Biochemist: A tryptophan sits in a loop at this site on our target, a bacterial VOC family protein.

The target reads: MRRRYDHIDLRAPRLAEVTPFYEQLLPALGFARDVRVEGWLQFEAGDGDITEFFGVTESPGHVANENRIAFWAESMAEVDRLAEVARRAGARNIEGPMPYEPGYYAVFFEDPCGNRLEVCHRIKV

The starting minibinder, 77 residues long, reads: MINTYEIGGYDVVAELYEEDGEPWVRPTILAPEDEEDTPDTIHRYRLAASSALRQYLKDNNIKRKDVKVEMKVEKVQ

Predicted starting complex, target first:
């Protein structure tokens, strides 16, 4: 078993501003098991006993910065599909999808409050 | 079925229940009445609830895929 991350706890200044975006994006990325909770968002992925989650916590003082979270995708076609999901969900400042380097196909965007995100497909060339 | 855990400085009460014919597990963090919801306390609540959920499922031989999950924070004296 190879686990590199257990969870992400992302910040947004107003949860309501980003909730519709993450409700559309995270299930498409495989975080399909939302958790019913007041006060934060929690979307879980995994099969059986292995669970990782993506969470969003309201932080009124949060200001987006240069940190970026990149999600991987299984194919270039999946990057294209996820880029369209992100666009429809309200992503800001979308760049790509395009091949940025040999073996690296990616789309870059922001959530509605400016947090920097990416979806990419990597292959060995 | 109800189990109580002490995680991250909080008592967490986890229970299995049915809602609209579906099984649910609900960890409830018991937080001090005067503790405010800040990004740091919410982070701790999330971790405590997630840890209690994992332990509850293990203790009761429940698979995560077989239940829906609700997480709650209750402020107590």
């Amino acid at each position: 078993m190879r686990r590199r991350y257990d969870h992400i706890d992302l910040r947004a200044p107003r949860l309501a501003e980003v909730t519709p975006f993450y409700e559309q994006l995270l299930p498409a990325l495989g975080f399909a098991r939302d958790v019913r909770v007041e006060g934060w968002l929690q979307f879980e992925a995994g099969d059986g006993d292995i669970t990782e989650f993506f969470g969003v916590t309201e932080s009124p003082g949060h200001v987006a910065n240069e940190n970026r979270i990149a999600f991987w995708a299984e194919s270039m076609a999946e990057v294209d599909r996820l880029a369209e999901v992100a666009r429809r969900a309200g992503a800001r400042n979308i760049e790509g999808p395009m091949p940025y380097e040999p073996g690296y196909y990616a789309v870059f965007f922001e959530d509605p409050c400016g947090n920097r995100l990416e979806v990419c497909h990597r292959i060995k060339v | 079925m109800i189990n109580t855990y002490e995680i991250g400085g909080y008592d967490v009460v986890a229970e299995l229940y049915e809602e609209d014919g579906e099984p649910w597990v609900r960890p409830t963090i018991l937080a001090p009445e005067d503790e405010e919801d800040t990004p740091d306390t919410i982070h701790r609540y999330r971790l405590a609830a997630s840890s209690a959920l994992r332990q509850y499922l293990k203790d009761n031989n429940i698979k995560r895929k077989d239940v829906k999950v609700e997480m709650k924070v209750e402020k107590v004296q």

How do they meet?

Structural biologist: Every structure and outcome here is computed, with no binding measured. Binder helix 1 lies against that tryptophan, W40, and the target's strands, while binder strand 4 pairs with the backbone of target R36. Each variant is compared with the baseline, the best design so far.

Biochemist: What about swapping the binder's E to M at position 19 and V to I at position 73?

Structural biologist: The calculation disfavors it. I73 keeps strand 4 against target W40, but on strand 2, M19 gives up the salt bridge to target R36, and Y17 loses its hydrogen bond to that arginine.

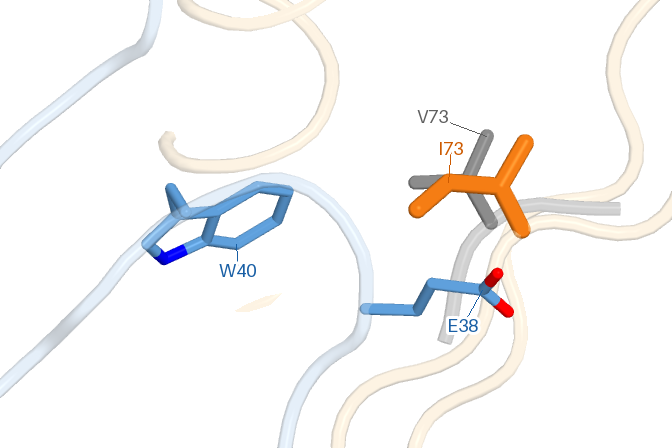
V to I at position 73, old side chain gray and new orange, with target E38 and W40 in blue. Here and below, any dashes link polar atoms that lie close in one sampled model; the text goes by what most predictions agree on, which may be fewer bonds.

Biochemist: D to G at position 40, with E to K at position 70?

Structural biologist: That is predicted to be very damaging, leaving no reliable pose. Binder D40 only grazed target R11, but E70 paired with target R36, which lysine plausibly repels.

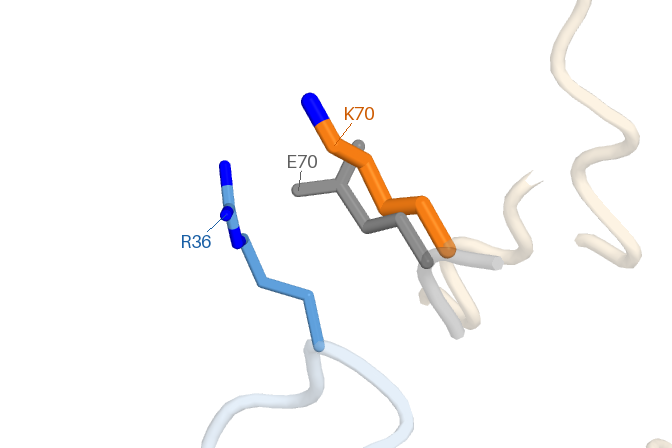
E to K at position 70, beside target R36.

Biochemist: L to P at position 47 and E to I at position 70?

Structural biologist: Strongly disfavored by the calculation, with the binder's placement uncertain. Its L47 rested on target H7. Proline may distort helix 1, and isoleucine cannot form the salt bridge to target R36.

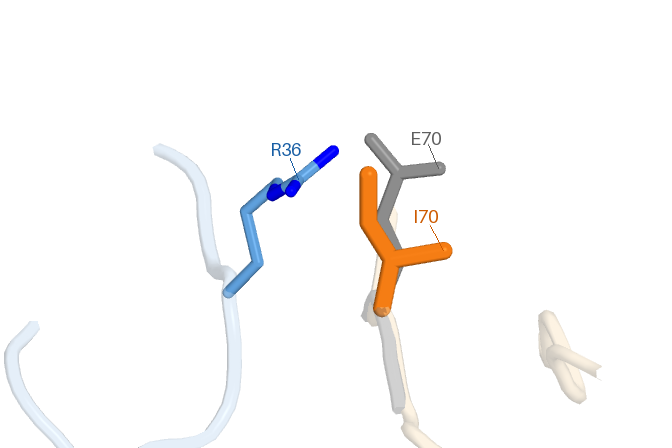
E to I at position 70, beside target R36.

Biochemist: E to P at position 19, L to K at position 47 and R to A at position 54?

Structural biologist: Predicted binding is far worse, and no convincing complex emerges. The original side chains paired with target R36, leaned on target H7 and brushed target D6 and T51, respectively. No single swap can be blamed.

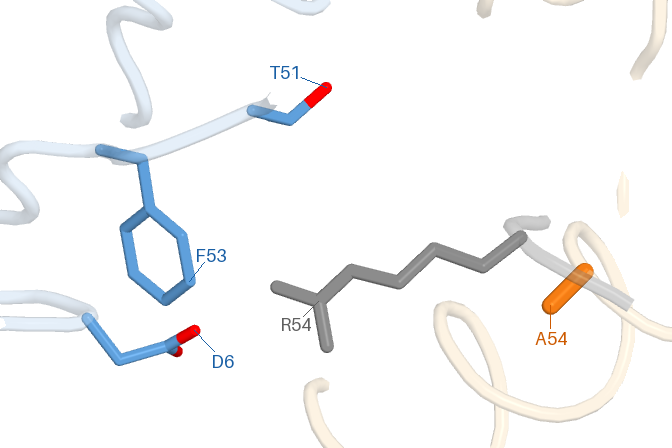
R to A at position 54, near target D6, T51 and F53.

Biochemist: E to W at position 19, P to N at position 39 and E to Q at position 70?

Structural biologist: These are predicted to be severely damaging, and the pose is unresolved. The glutamates that attracted target R36 are gone, as is the helix 1 proline that met target R11 and S59.

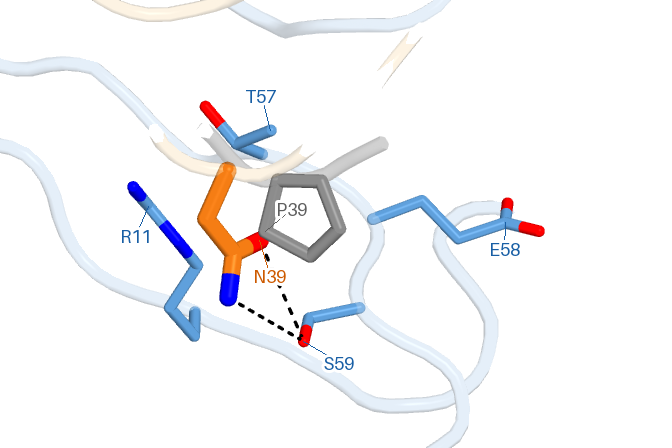
P to N at position 39, near target R11 and S59.

Biochemist: How about I to Q at position 42 and M to H at position 71?

Structural biologist: This variant is predicted to bind worse. The glutamine still touches target W40 and T57. The histidine keeps target V35, R36 and V37 but loses methionine's contact with target W40 and Q42, and binder V73 leaves W40 too. A flexible, nonpolar chain seems to fit that patch better.

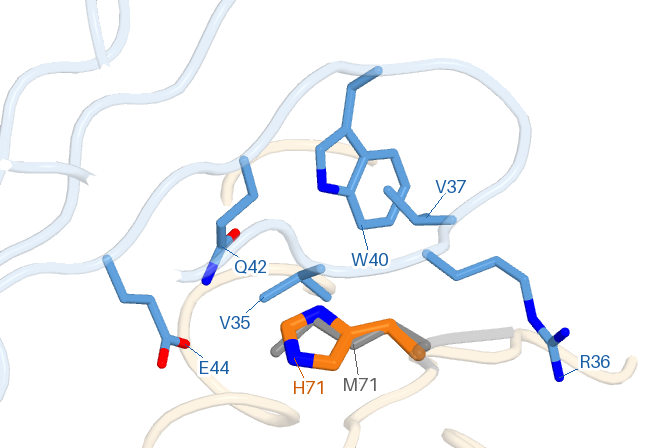
M to H at position 71, among target V35, V37, W40 and Q42.

Biochemist: P to V at position 27 and R to K at position 46?

Structural biologist: The pair is disfavored by the calculation. Position 27, in strand 3, makes no lasting contact. On helix 1, lysine retains the salt bridge to target D9 but lacks arginine's hydrogen bonds to the target backbone at L41 and V56.

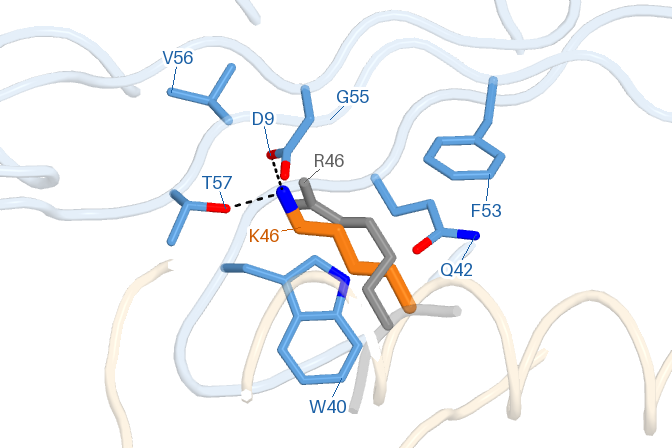
R to K at position 46, near target D9, W40 and V56.

Biochemist: E to Q at position 19 and P to L at position 39?

Structural biologist: Much worse binding is predicted, without a trustworthy pose. Glutamine removes a charge facing target R36, and leucine may fit poorly where proline met target S59.

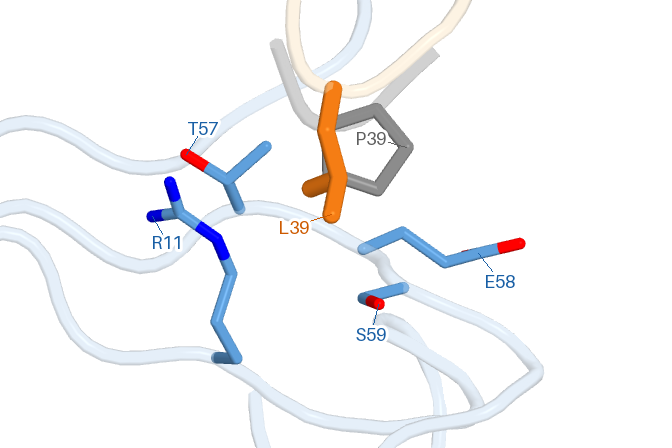
P to L at position 39, near target R11 and S59.

Biochemist: E to V at position 70 and M to I at position 71?

Structural biologist: Together they are predicted to be damaging. Valine still touches target R36, but the salt bridge disappears, as does binder Y17's hydrogen bond. Isoleucine keeps the nonpolar contacts yet no longer reaches target Q42.

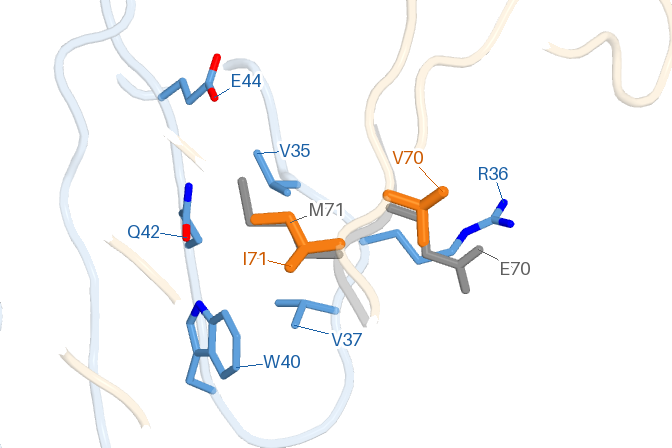
E to V at position 70 and M to I at position 71, near target R36, W40 and Q42.

Biochemist: T to V at position 41 and K to E at position 65?

Structural biologist: The calculation favors this variant, which becomes the baseline. Helical position 41 has no steady contact, and loop position 65 only skims target R33, before and after. The benefit may be indirect: binder D40 gains a salt bridge to target R11, and binder H43 settles against target D9.

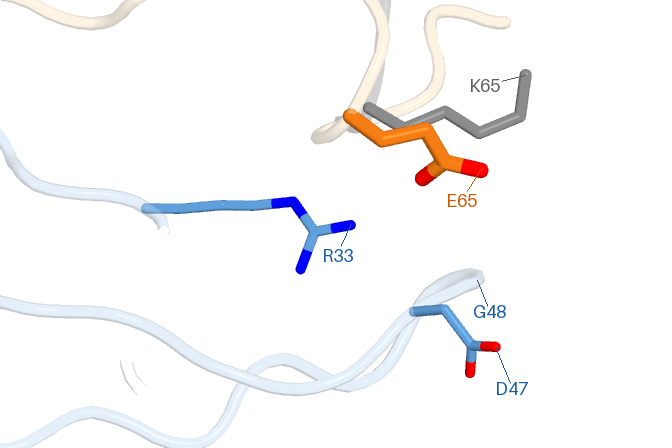
K to E at position 65, near target R33, D47 and G48.

Biochemist: I to T at position 2 and R to A at position 46?

Structural biologist: That is predicted to be advantageous, and both swaps carry forward. Loop position 2 stays off the interface. Alanine touches only target W40, giving up arginine's bonds to target D9 and T57, but binder H43 now nestles against target H7, and binder S50 against target F53. Less bulk may let the helix seat better.

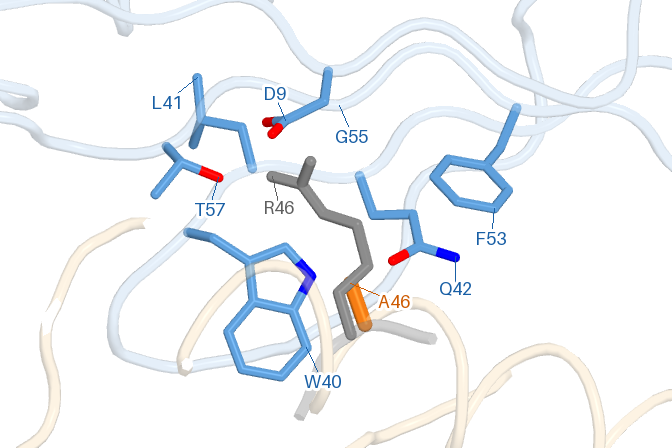
R to A at position 46, near target D9, W40 and T57.

Biochemist: E to V at position 19, Y to V at position 45 and M to S at position 71?

Structural biologist: The calculation heavily disfavors them and finds no dependable pose. Target R36 loses a charged partner, and the smaller side chains probably uncover target W40, where binder Y45 and M71 lay.

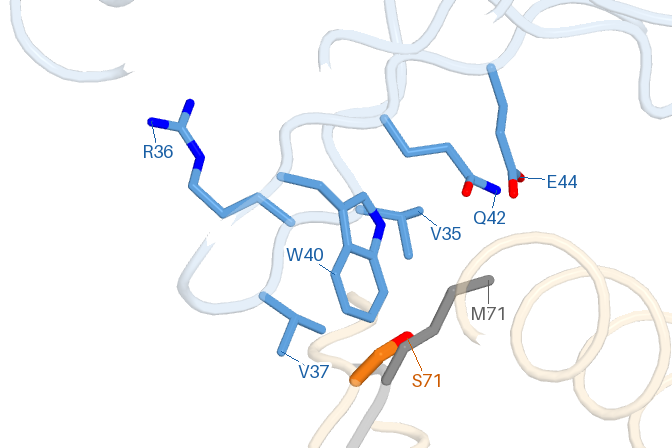
M to S at position 71, among target V35, V37 and W40.

Biochemist: D to E at position 40 and A to K at position 46?

Structural biologist: Predicted binding is worse. Lysine adds bonds to target D9 and T57, but the longer glutamate loses the salt bridge to target R11, and binder R54 loses the one it has in the baseline to target D6.

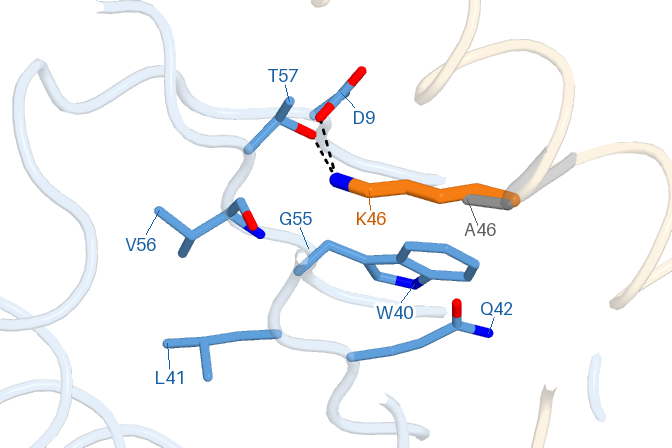
A to K at position 46, near target D9, W40 and T57.

Biochemist: P to N at position 39 and L to S at position 47?

Structural biologist: This is predicted to be highly damaging. Asparagine adds a hydrogen bond to target S59, but serine abandons leucine's contact with target H7, and binder D40 loses its bridge to target R11.

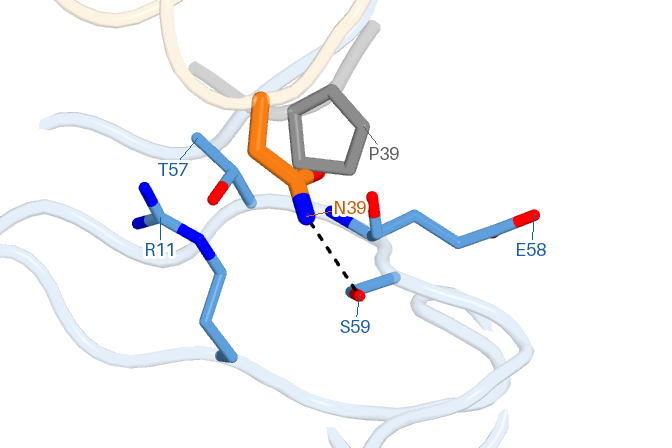
P to N at position 39, near target R11 and S59.

Biochemist: I to K at position 7, L to P at position 16 and S to T at position 50?

Structural biologist: This variant is predicted to bind better and becomes the baseline. Strand positions 7 and 16 make no steady target contact, and threonine, like serine, hydrogen-bonds to target Q42 and touches target F53. The contacts don't explain the gain.

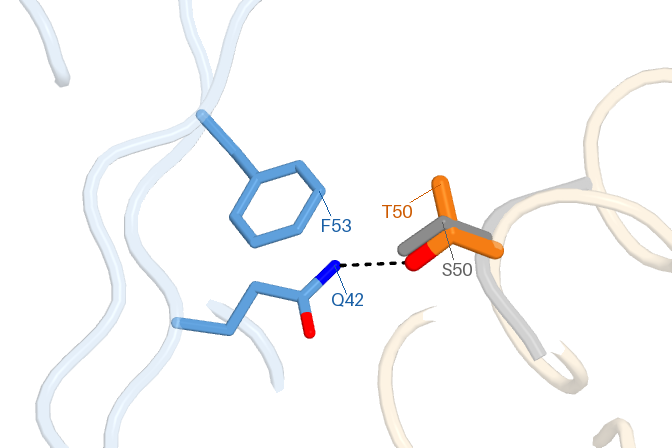
S to T at position 50, beside target Q42 and F53.

Biochemist: A to E at position 46 and T to N at position 50?

Structural biologist: Sharply disfavored by the calculation, with no credible placement. Glutamate would bring bulk beside target W40 and like charge near target D9, while asparagine may disturb the fit against target Q42 and F53.

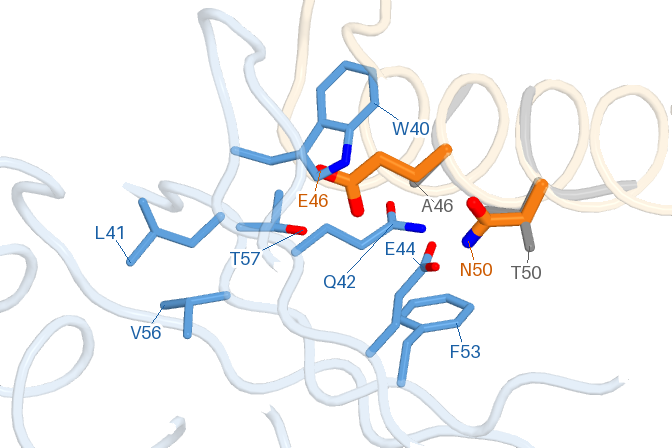
A to E at position 46 and T to N at position 50, overlaid on the baseline pose near target W40, Q42 and F53.

Biochemist: I to S at position 42 and H to N at position 43?

Structural biologist: The prediction is far worse binding and an uncertain pose. Isoleucine covered target W40 and T57, and histidine hydrogen-bonded to target H7 and D9. The smaller replacements may fall short.

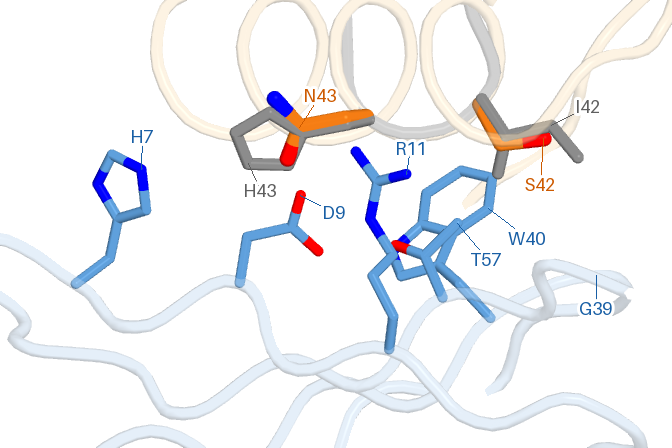
I to S at position 42 and H to N at position 43, overlaid on the baseline pose near target H7, D9, W40 and T57.

Biochemist: A to F at position 46 and E to K at position 65?

Structural biologist: The calculation strongly disfavors that. Lysine merely grazes target R33. Phenylalanine reaches beyond target W40 to D9, Q42, F53 and G55, but binder L47 leaves target F53 and binder R54 loses a hydrogen bond to target T51, suggesting crowding.

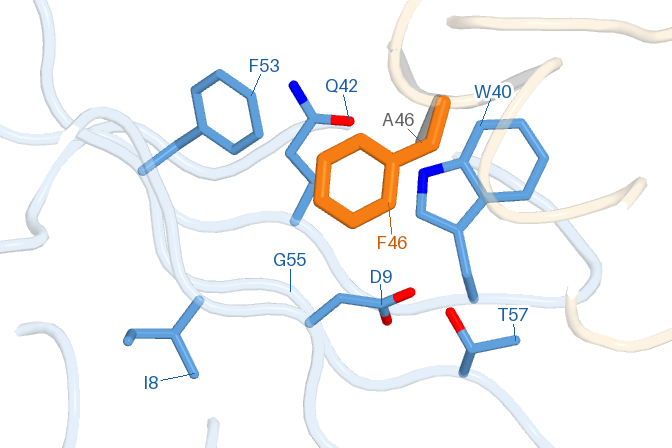
A to F at position 46, among target D9, W40, Q42 and F53.

Biochemist: Y to E at position 17 and R to W at position 54?

Structural biologist: These are predicted to be very damaging. Glutamate loses tyrosine's hydrogen bond to target R36. Tryptophan lies against target D49 and T51 without arginine's bonds to target D6 and T51, and binder R64 sits close to the like-charged target R33.

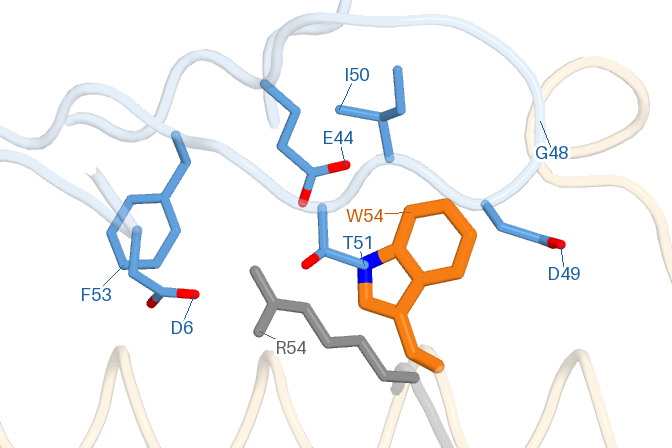
R to W at position 54, near target D6, D49 and T51.

Biochemist: Which design comes out best?

Structural biologist: The baseline carrying T2, K7, P16, V41, A46, T50 and E65. It has a confidently modelled interface and is predicted to bind far better than the start.

Its sequence is: MTNTYEKGGYDVVAEPYEEDGEPWVRPTILAPEDEEDTPDVIHRYALAATSALRQYLKDNNIKREDVKVEMKVEKVQ

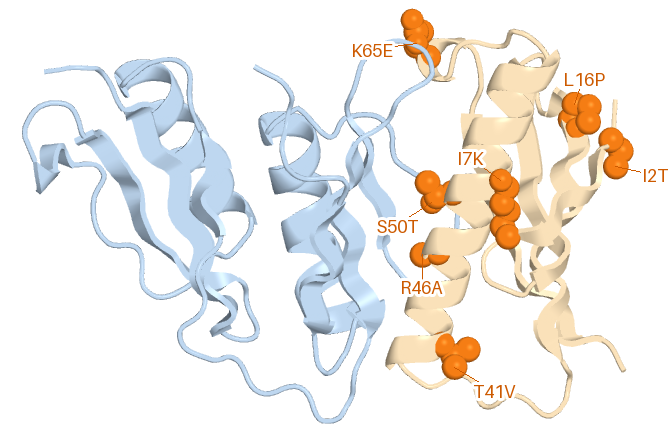
The final complex, target pale blue and binder pale orange, with side chains that differ from the start as orange spheres.

Biochemist: So what does this target want from a binder?

Structural biologist: The swaps come in groups, so individual preferences are inferences. The predictions favor surrounding target R36 with acidic E19 and E70, hydrogen-bonding Y17 and aromatic W24, while binder V69 and M71 pair with its backbone. Target W40 suits hydrophobic cover from binder I42, Y45, M71 and V73.

Along the binder's helix, they favor P39 against target S59, a short acid at 40 for target R11, histidine at 43 for target H7 and D9, leucine at 47 for target H7 and F53, a small hydroxyl side chain at 50 for target Q42, and arginine at 54 for target D6 and T51. They disfavor removing the acids around target R36, thinning the cover on target W40, and putting bulk or charge at binder position 46, where alanine fares best despite touching less of the target.